The surface this binder covers belongs to a nitroreductase domain-containing protein from Mycobacteroides. It is mostly helical, with a glycine-rich stretch flanked by aromatic and aliphatic side chains, a few charged groups, and a pair of glutamines from much later in the chain.

Target sequence: MTSTERLDVAAVDYVLSTTRSVRRRLDFDRPLPRAVIEEAIKVAVQAPTGGGVPRWHWYVIDDPGLKQQLADLLQAQFSNGKGDGYFEMIASVSGAEHAEKLRVSTMHLVDNYHRLPYIVIPTMWNPVPLGELDSYASNLVYGSIMPAAWSFLLALRARGVGSAWTAGSLQQEDKVREIVGIDPDHRPIAVFPVAYTIGTDFKPVARETSSIVHWNRA

Starting binder, a minibinder of 69 residues: SDDEDDMNIALGYNMGASMLVFLEDPEIKKKLAEVFERKLEKFIEEKGTGYPIIARALARTRAILERLS

The predicted pose of the binder on its target:
């Protein structure tokens, strides 16, 4: 990168508006250099933190045995109808067709999870049990890692790399911590499957903003 | 094992019940909360009280119903 930075608003807006959860279009067979992950994390940690004190650990997993253990955990959770409580609610909220598409894409990822080039787990230091945090403390803790995690996905998108914001395995956080070796005082906030995408032509979603933007008291 | 299978089914129910938090329409929210309350109660009746994740999901679901009544 040159020492002179030019702001390209169209490129920034494109990345921000087209970064999607990717499951079916992850390229499990294309090697992904470690440098790409390192560069994306380097960008991600520029995100703001509570009090300006980053207490992050980023776990990057490419070991086949560890990937298999994480894959086994997800298989146990979702295979043979065990995820139906979730997909039935999605069907009730968003319709049966949408729920079926989500189920198929979820199972595609689950069935191929061991083939991912990387699994990346951002964590935030928080020794207090989450149920004991008030809303201010909760916002401070999560507000110190969630911006960096999203910036990571944006940095990946800019490099032709996809992911999906998944956290279902974190209902069994202690098992994930044991598999990966996560410090007991660090809370994992997501488990990112990371691979190059098959194509890069992801589209923005339509979202109405007039009803959610309040100018002054309007 | 059956216990592991039942725990994983419980995780699916908890994921589903957690979606109630994000529903905006109070009529839809109440209807789905009532459906899920019955599902969670049935799980407890059939599998017992050894699944704290289900008990917590049921408590949250009931709290939502109370706020809507």
């Amino acid at each position: 990168m040159t020492s002179t930075e030019r702001l390209d608003v169209a490129a920034v807006d494109y990345v921000l508006s087209t970064t999607r959860s990717v499951r079916r279009r992850l390229d499990f067979d294309r090697p992904l250099p470690r440098a790409v992950i390192e560069e994306a994390i380097k960008v991600a940690v520029q995100a703001p933190t509570g009090g300006g004190v980053p207490r992050w650990h980023w776990y990057v997993i490419d070991d086949p045995g560890l990937k298999q253990q994480l894959a086994d955990l997800l298989q146990a959770q979702f295979s043979n109808g065990k995820g139906d409580g979730y997909f039935e609610m999605i069907a009730s909220v968003s319709g049966a067709e949408h729920a079926e598409k989500l189920r198929v894409s979820t199972m595609h990822l689950v069935d191929n999870y061991h083939r991912l080039p990387y699994i990346v787990i951002p964590t935030m230091w928080n020794p207090v049990p989450l149920g004991e945090l008030d809303s201010y403390a909760s916002n401070l803790v999560y507000g110190s890692i969630m911006p960096a995690a999203w910036s990571f996905l944006l940095a990946l998108r800019a490099r032709g790399v996809g992911s999906a914001w998944t956290a279902g395995s974190l209902q069994q956080e202690d098992k994930v911590r044991e598999i990966v070796g996560i410090d007991p005082d660090h809370r994992p906030i997501a488990v990112f499957p990371v691979a190059y995408t098959i194509g890069t032509d992801f589209k923005p979603v339509a979202r109405e903003t007039s009803s959610i933007v309040h100018w002054n008291r309007a | 094992s059956d216990d592991e299978d039942d725990m994983n089914i419980a995780l699916g129910y908890n994921m589903g019940a957690s979606m109630l938090v994000f529903l905006e329409d109070p009529e839809i929210k109440k209807k789905l909360a009532e459906v899920f309350e019955r599902k969670l109660e049935k799980f407890i009746e059939e599998k017992g009280t050894g699944y704290p994740i289900i008990a917590r999901a049921l408590a949250r679901t009931r709290a939502i119903l109370e706020r809507l009544s």

Every structure here, and every judgment that a change strengthens, weakens or preserves binding, is computed rather than measured.

The binder's first helix supplies most of the interface. Its N8, I9, L11 and N14 meet target A76, Q77, K82, Q171 and Q172, while its G12 and Y13 lie along target G85 and Y86. Further on, binder M15, M19, L20 and the loop residue L23 cover a hydrophobic patch made of target F78, Y86, M89, I90 and V93. The second helix adds L32 and F36 around target M89, and its K39 forms a salt bridge with target E88. Each step changes the best design so far, and a change is carried forward only if it improves predicted binding.

The first step is I53Y, and the model reports essentially unaltered binding to the target. Binder I53, on the third helix, only grazes target Q171. Tyrosine reaches further, resting against that glutamine and forming a hydrogen bond to its backbone, while binder D5 and M15 pick up contacts with target K82 and G168, respectively. A new hydrogen bond has to repay the cost of taking both partners away from water, which may be why this one brings no clear benefit. The starting design stays.

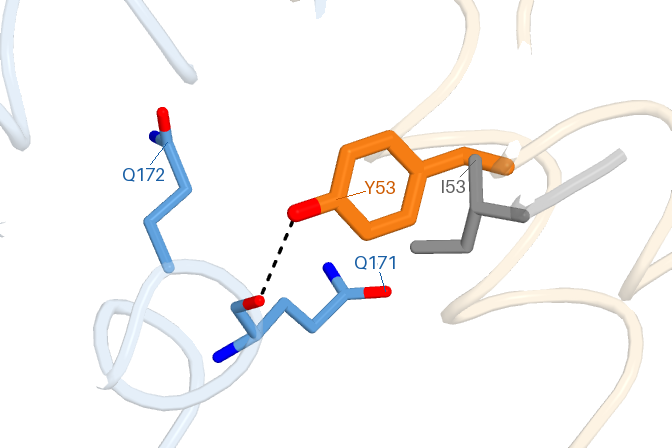
I53Y beside target Q171 and Q172, with the old side chain in gray, the new one in orange and target residues in blue. In every panel, a dashed line is a polar contact in that particular model; a bond that most other predictions lack is treated as absent in the text.

As a result of G12S+N14R, predicted affinity toward the target is reduced. On the first helix, S12 keeps the glycine's backbone hydrogen bond to target Y86, adds bonds to the backbone of target K82 and G85, and touches target G83. R14 bonds to target Q171 as the asparagine does and also reaches its backbone. These richer contacts do not explain the loss. Holding a long, charged arginine in place may be costly, but the step cannot separate the two changes, and the pair is dropped.

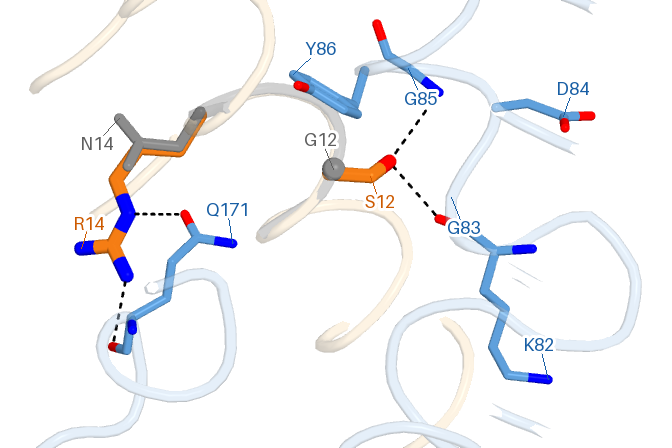
G12S+N14R with target K82 through Y86 and Q171.

With I9E, binding is expected to decrease relative to the best design so far. Binder I9, on the first helix, lies against target K82, whereas glutamate hardly reaches it. Nearby, binder N8 loses its hydrogen bond to target A76 and its contact with target Q77, and the backbone bond between binder G12 and target Y86 disappears. An acid next to a lysine looks attractive, yet no salt bridge forms. Much of a lysine is hydrocarbon, and isoleucine probably steadies this end of the helix by leaning on that part.

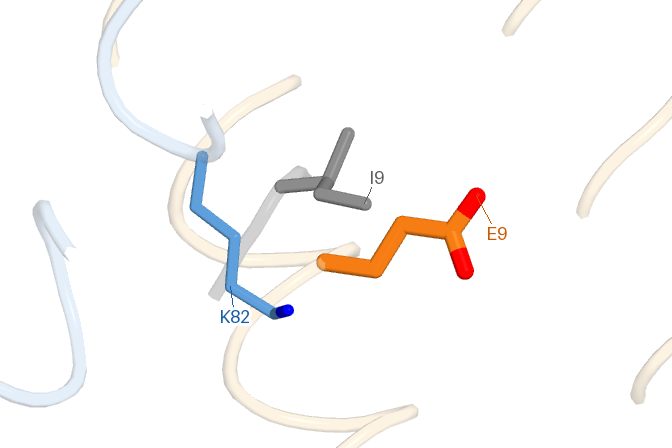
I9E next to target K82.

Binding is next evaluated for N8L+L23F, which hurts it badly in the model. Leucine at position 8 still touches target A76 and K82, but it has no amide to bond with the A76 backbone, and both it and binder L11 lose contact with target Q77. In the loop, phenylalanine meets target V93 just as L23 does. The missing polar anchor is a plausible cause, though the larger loop residue may share the blame.

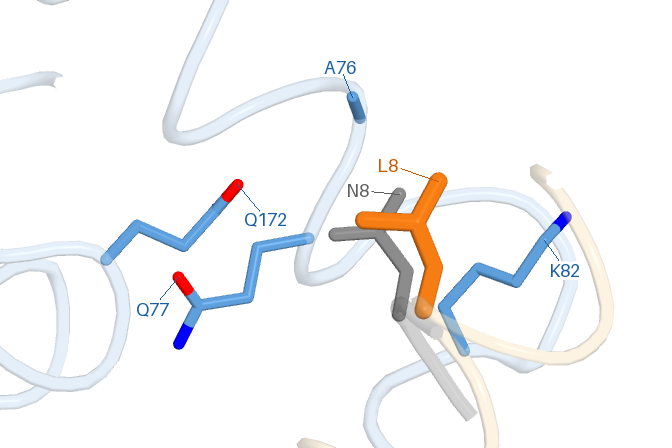
N8L among target A76, Q77, K82 and Q172.

Summed up briefly, the prediction for Y13S+N14Y is much worse. In the best design so far, binder Y13 lies over target G85 and binder N14 hydrogen-bonds to target Q171. The variant cannot be placed reliably on the target, so its contacts are unknown. Glycine leaves backbone exposed for a flat ring to cover, and serine probably gives up that cover just as a bulky tyrosine replaces the compact amide next door.

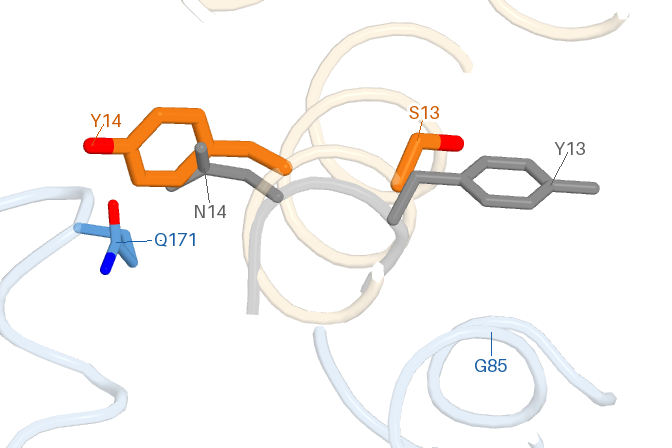
Y13S+N14Y with target G85 and Q171.

The N8E+I9E variant is built from the best design so far, and toward the target it is predicted to be by far the weaker binder. The original residues together contact target A76, Q77 and K82, but the model finds no trustworthy arrangement for their replacements. I9E is already unfavorable alone. A charged glutamate at position 8 also cannot donate the asparagine's hydrogen bond, and it may be repelled by the backbone carbonyl of target A76.

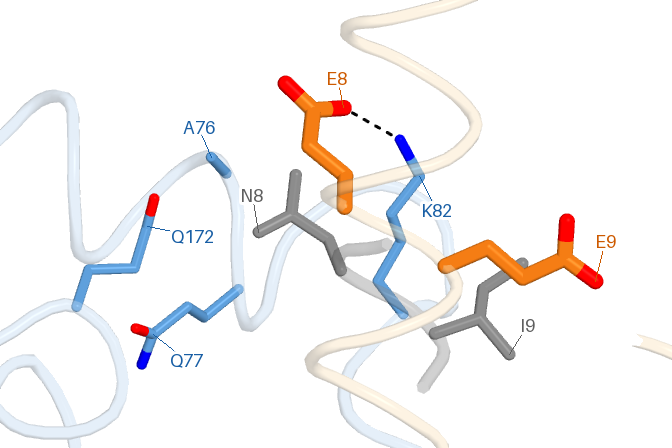
N8E+I9E near target A76, Q77, K82 and Q172.

For M15Y+G16A, the model reports severely impaired binding. In the middle of the first helix, binder M15 fits against target F78 and Y86, and binder G16 skims target G85, Y86 and M89. No dependable complex emerges after the changes. A rigid tyrosine with a polar tip may be unable to follow the path that flexible methionine takes beside the target's rings, although neither change is tested alone here.

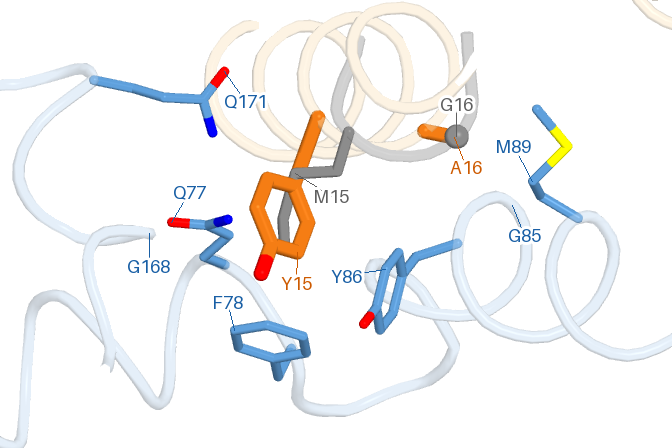
M15Y+G16A with target residues including F78, G85, Y86 and M89.

As a result of L11N, computed affinity toward the target falls. Binder L11, on the first helix, spans target Q77, Q171 and Q172, and its backbone hydrogen-bonds to Q171. Asparagine retains only a contact with Q171, and a new bond from binder N8 to target Q172 does not compensate. Polar neighbors do not always call for a polar partner: leucine seems to suit the methylene stems of these glutamines.

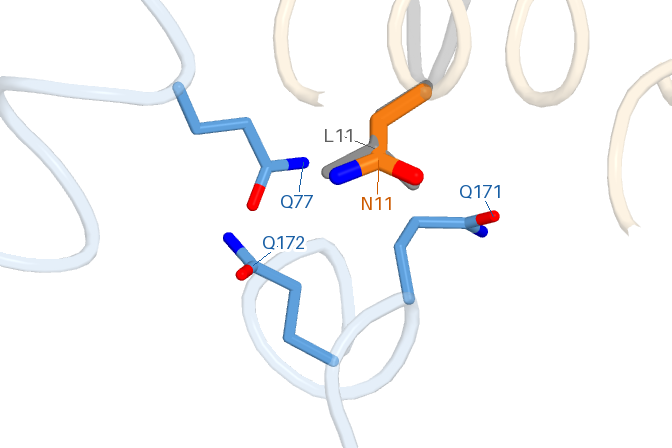
L11N among target Q77, Q171 and Q172.

Once G16I is introduced, binding is expected to drop steeply relative to the best design so far. Glycine at this first-helix position faces target G85, Y86 and M89 with only glancing contact, and with isoleucine there the model cannot settle on a bound structure. Light contact need not mean spare room. The helix probably passes too close to the target to admit a large, branched side chain.

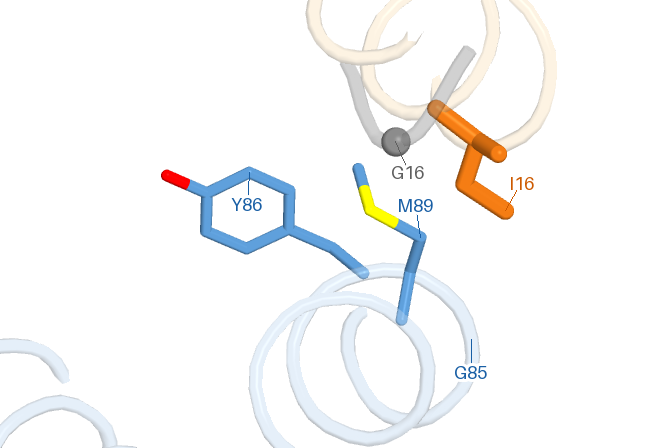
G16I facing target G85, Y86 and M89.

Binding is then computed for M15V+K39Y, which hurts it greatly. The changes remove both the first-helix methionine that meets target F78 and Y86 and the second-helix lysine that pairs with target E88. The resulting complex is too uncertain to read. Valine may be too short to reach the rings, and tyrosine cannot form the salt bridge, so either change or both could be responsible.

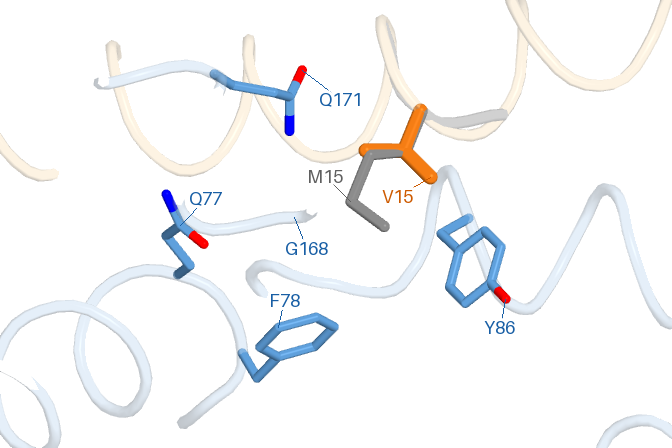
M15V with target Q77, F78, Y86, G168 and Q171.

In a word, the prediction for M19I is better. Late in the first helix, isoleucine touches the same target residues as methionine, namely Y86, M89 and I90, so the contacts alone do not explain the gain. Isoleucine is more hydrophobic and has fewer rotatable bonds, and it may fill this site while giving up less freedom of movement. M19I is carried forward into the best design so far.

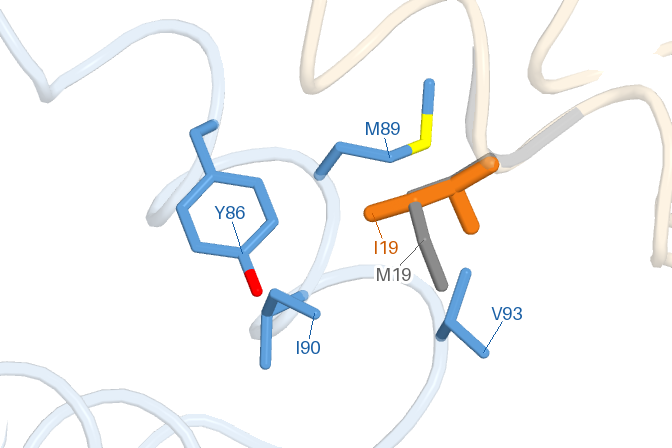
M19I beside target Y86, M89, I90 and V93.

The L20F variant is built on that design, and it is modelled as a much weaker binder. Phenylalanine at this first-helix position still touches target M89, as leucine does. The losses appear elsewhere: binder I19 parts from target Y86, and binder L32 from target M89. The ring probably crowds the side chains gathered around the methionine, which shows why a change should be read together with its neighbors.

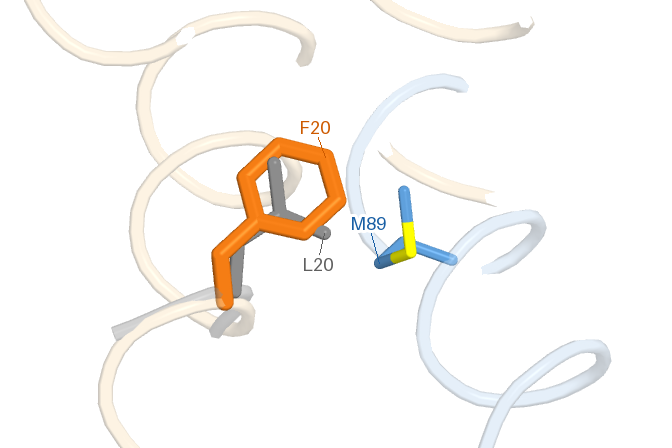
L20F next to target M89.

For L11V+L23P, the model returns strongly impaired binding. Valine keeps the leucine's contacts with target Q77, Q171 and Q172, but the backbone hydrogen bond to Q171 goes, as it does with L11N. Proline in the loop still meets target V93. Valine favors helices less than leucine does, and proline restricts the backbone and removes its amide hydrogen, so either could disturb how the first helix is presented. Both leucines stay.

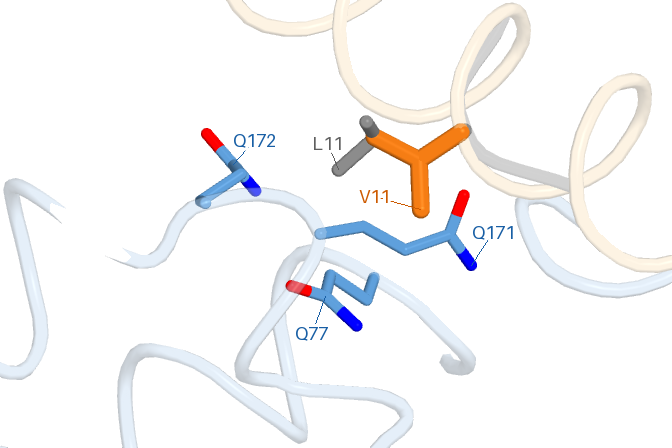
L11V among target Q77, Q171 and Q172.

As a result of G12S+G16A, predicted affinity toward the target is gained. Binder S12 again adds hydrogen bonds to the backbone of target K82 and G85 and touches target G83, while keeping the backbone bond to target Y86. One turn along, A16 makes a firm contact with target M89 where glycine only brushes it. Binder I19 now reaches target V93, though binder L32 loses target M89.

Both small side chains appear to fit a tight space, and replacing glycines generally steadies a helix. Each change has appeared earlier in a losing pair, which points suspicion at their partners, N14R and M15Y, although those steps also lack M19I. The two changes are carried forward together.

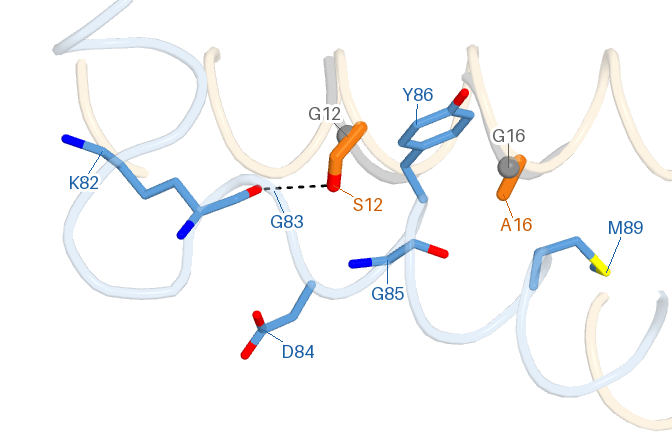
G12S+G16A along target K82 through Y86 and M89.

With Y13E+L23K, binding is expected to decrease relative to the best design so far. Glutamate scarcely touches target G85, which the tyrosine covers, while lysine in the loop keeps the leucine's contact with target V93. Binder S12 gains a bond to the backbone of target Y86 and binder I53 meets target Q171, but these are not enough. Losing the ring and placing a charge beside a nonpolar valine are both plausible costs, and the pair is set aside.

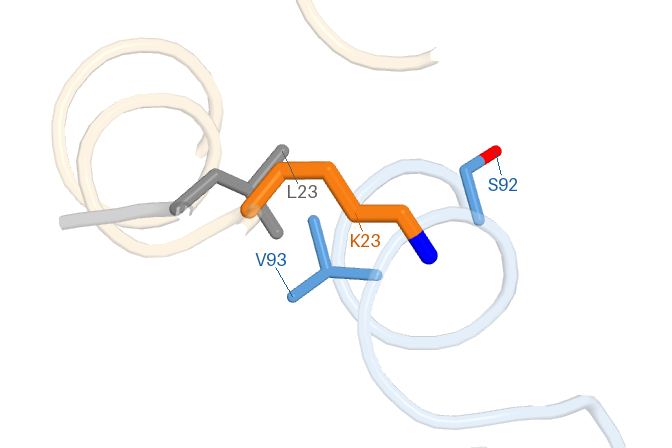
L23K near target S92 and V93.

Binding is evaluated for N14H, which is predicted to hurt it. Histidine at this first-helix position preserves a hydrogen bond to target Q171 and also rests against that residue, so the contacts offer no clear reason. Still, every variant that replaces binder N14, whether with arginine, tyrosine or histidine, fares worse. Only this one isolates the position, and it suggests that the small amide has the more suitable size and geometry.

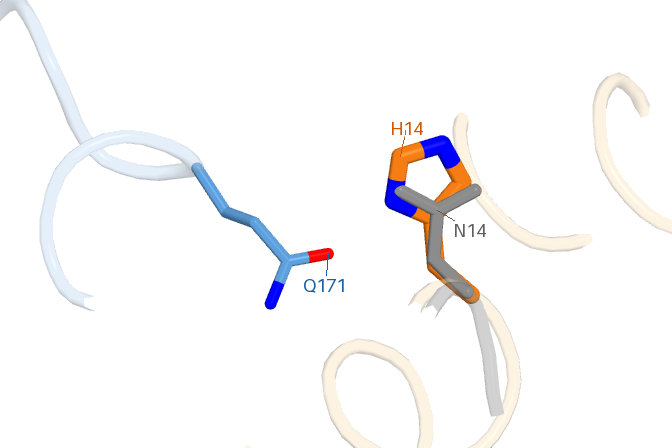
N14H beside target Q171.

In a word, the computed result for I28Q+F36W is better. Both changes lie on the second helix. Binder I28 has no lasting contact with the target, and glutamine there only grazes target S92 and V93. Binder F36 touches just target M89, whereas tryptophan extends across target G85, E88 and M89. Binder S12 gains bonds to the backbone of target G83 and Y86, and binder L32 returns to target M89, while binder I19 loses target V93. The broader ring is an appealing explanation, but its effect is not separated from that of the glutamine. Both changes are kept.

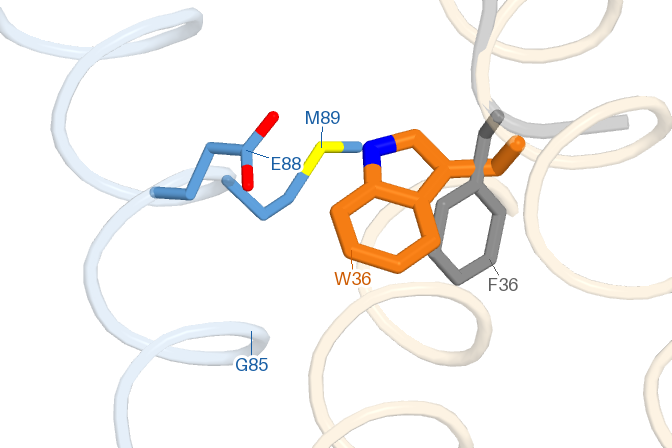
F36W with target G85, E88 and M89.

The best design overall carries G12S+G16A+M19I+I28Q+F36W. It is predicted to bind far better than the starting design, and its interface is modelled with confidence.

Final sequence: SDDEDDMNIALSYNMAASILVFLEDPEQKKKLAEVWERKLEKFIEEKGTGYPIIARALARTRAILERLS

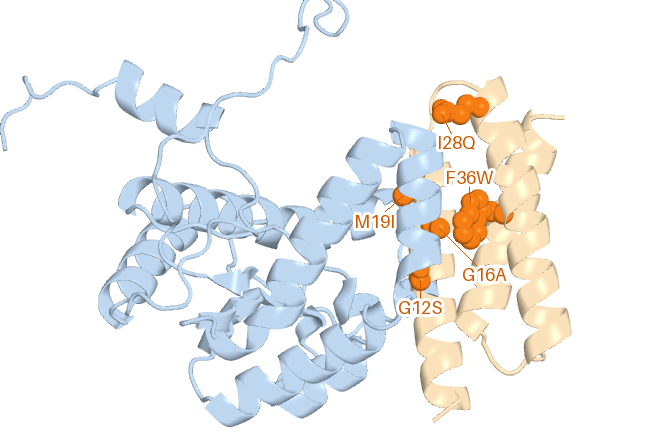
The whole final complex, with the target in pale blue, the binder in pale orange and the side chains that differ from the start as orange spheres.

Against this target, the predictions favor a first helix that lies close along the glycine-rich stretch, with small residues at the closest approach: serine at binder position 12 to bond with the target's backbone, together with alanine at 16 against target M89. They favor compact amides at binder positions 8 and 14, for the backbone of target A76 and for target Q171. They also favor nonpolar contact even where the target is polar, with binder I9 against target K82, binder L11 among the glutamines, and probably the ring of binder Y13 over target G85.

On the hydrophobic patch, the favored binder has methionine at 15, isoleucine at 19 and leucines at 20, 23 and 32, plus tryptophan at 36, which arrives together with glutamine at 28. Salt bridges from binder D5 to target K82 and from binder K39 to target E88 complete the modelled interface. The predictions argue against a bulky branched residue at 16, phenylalanine at 20, an acid at 9, a short polar residue at 11 and a larger side chain at 14. With less certainty, because the evidence comes from paired changes, they also discourage the replacements tried at 8, 13, 15, 23 and 39.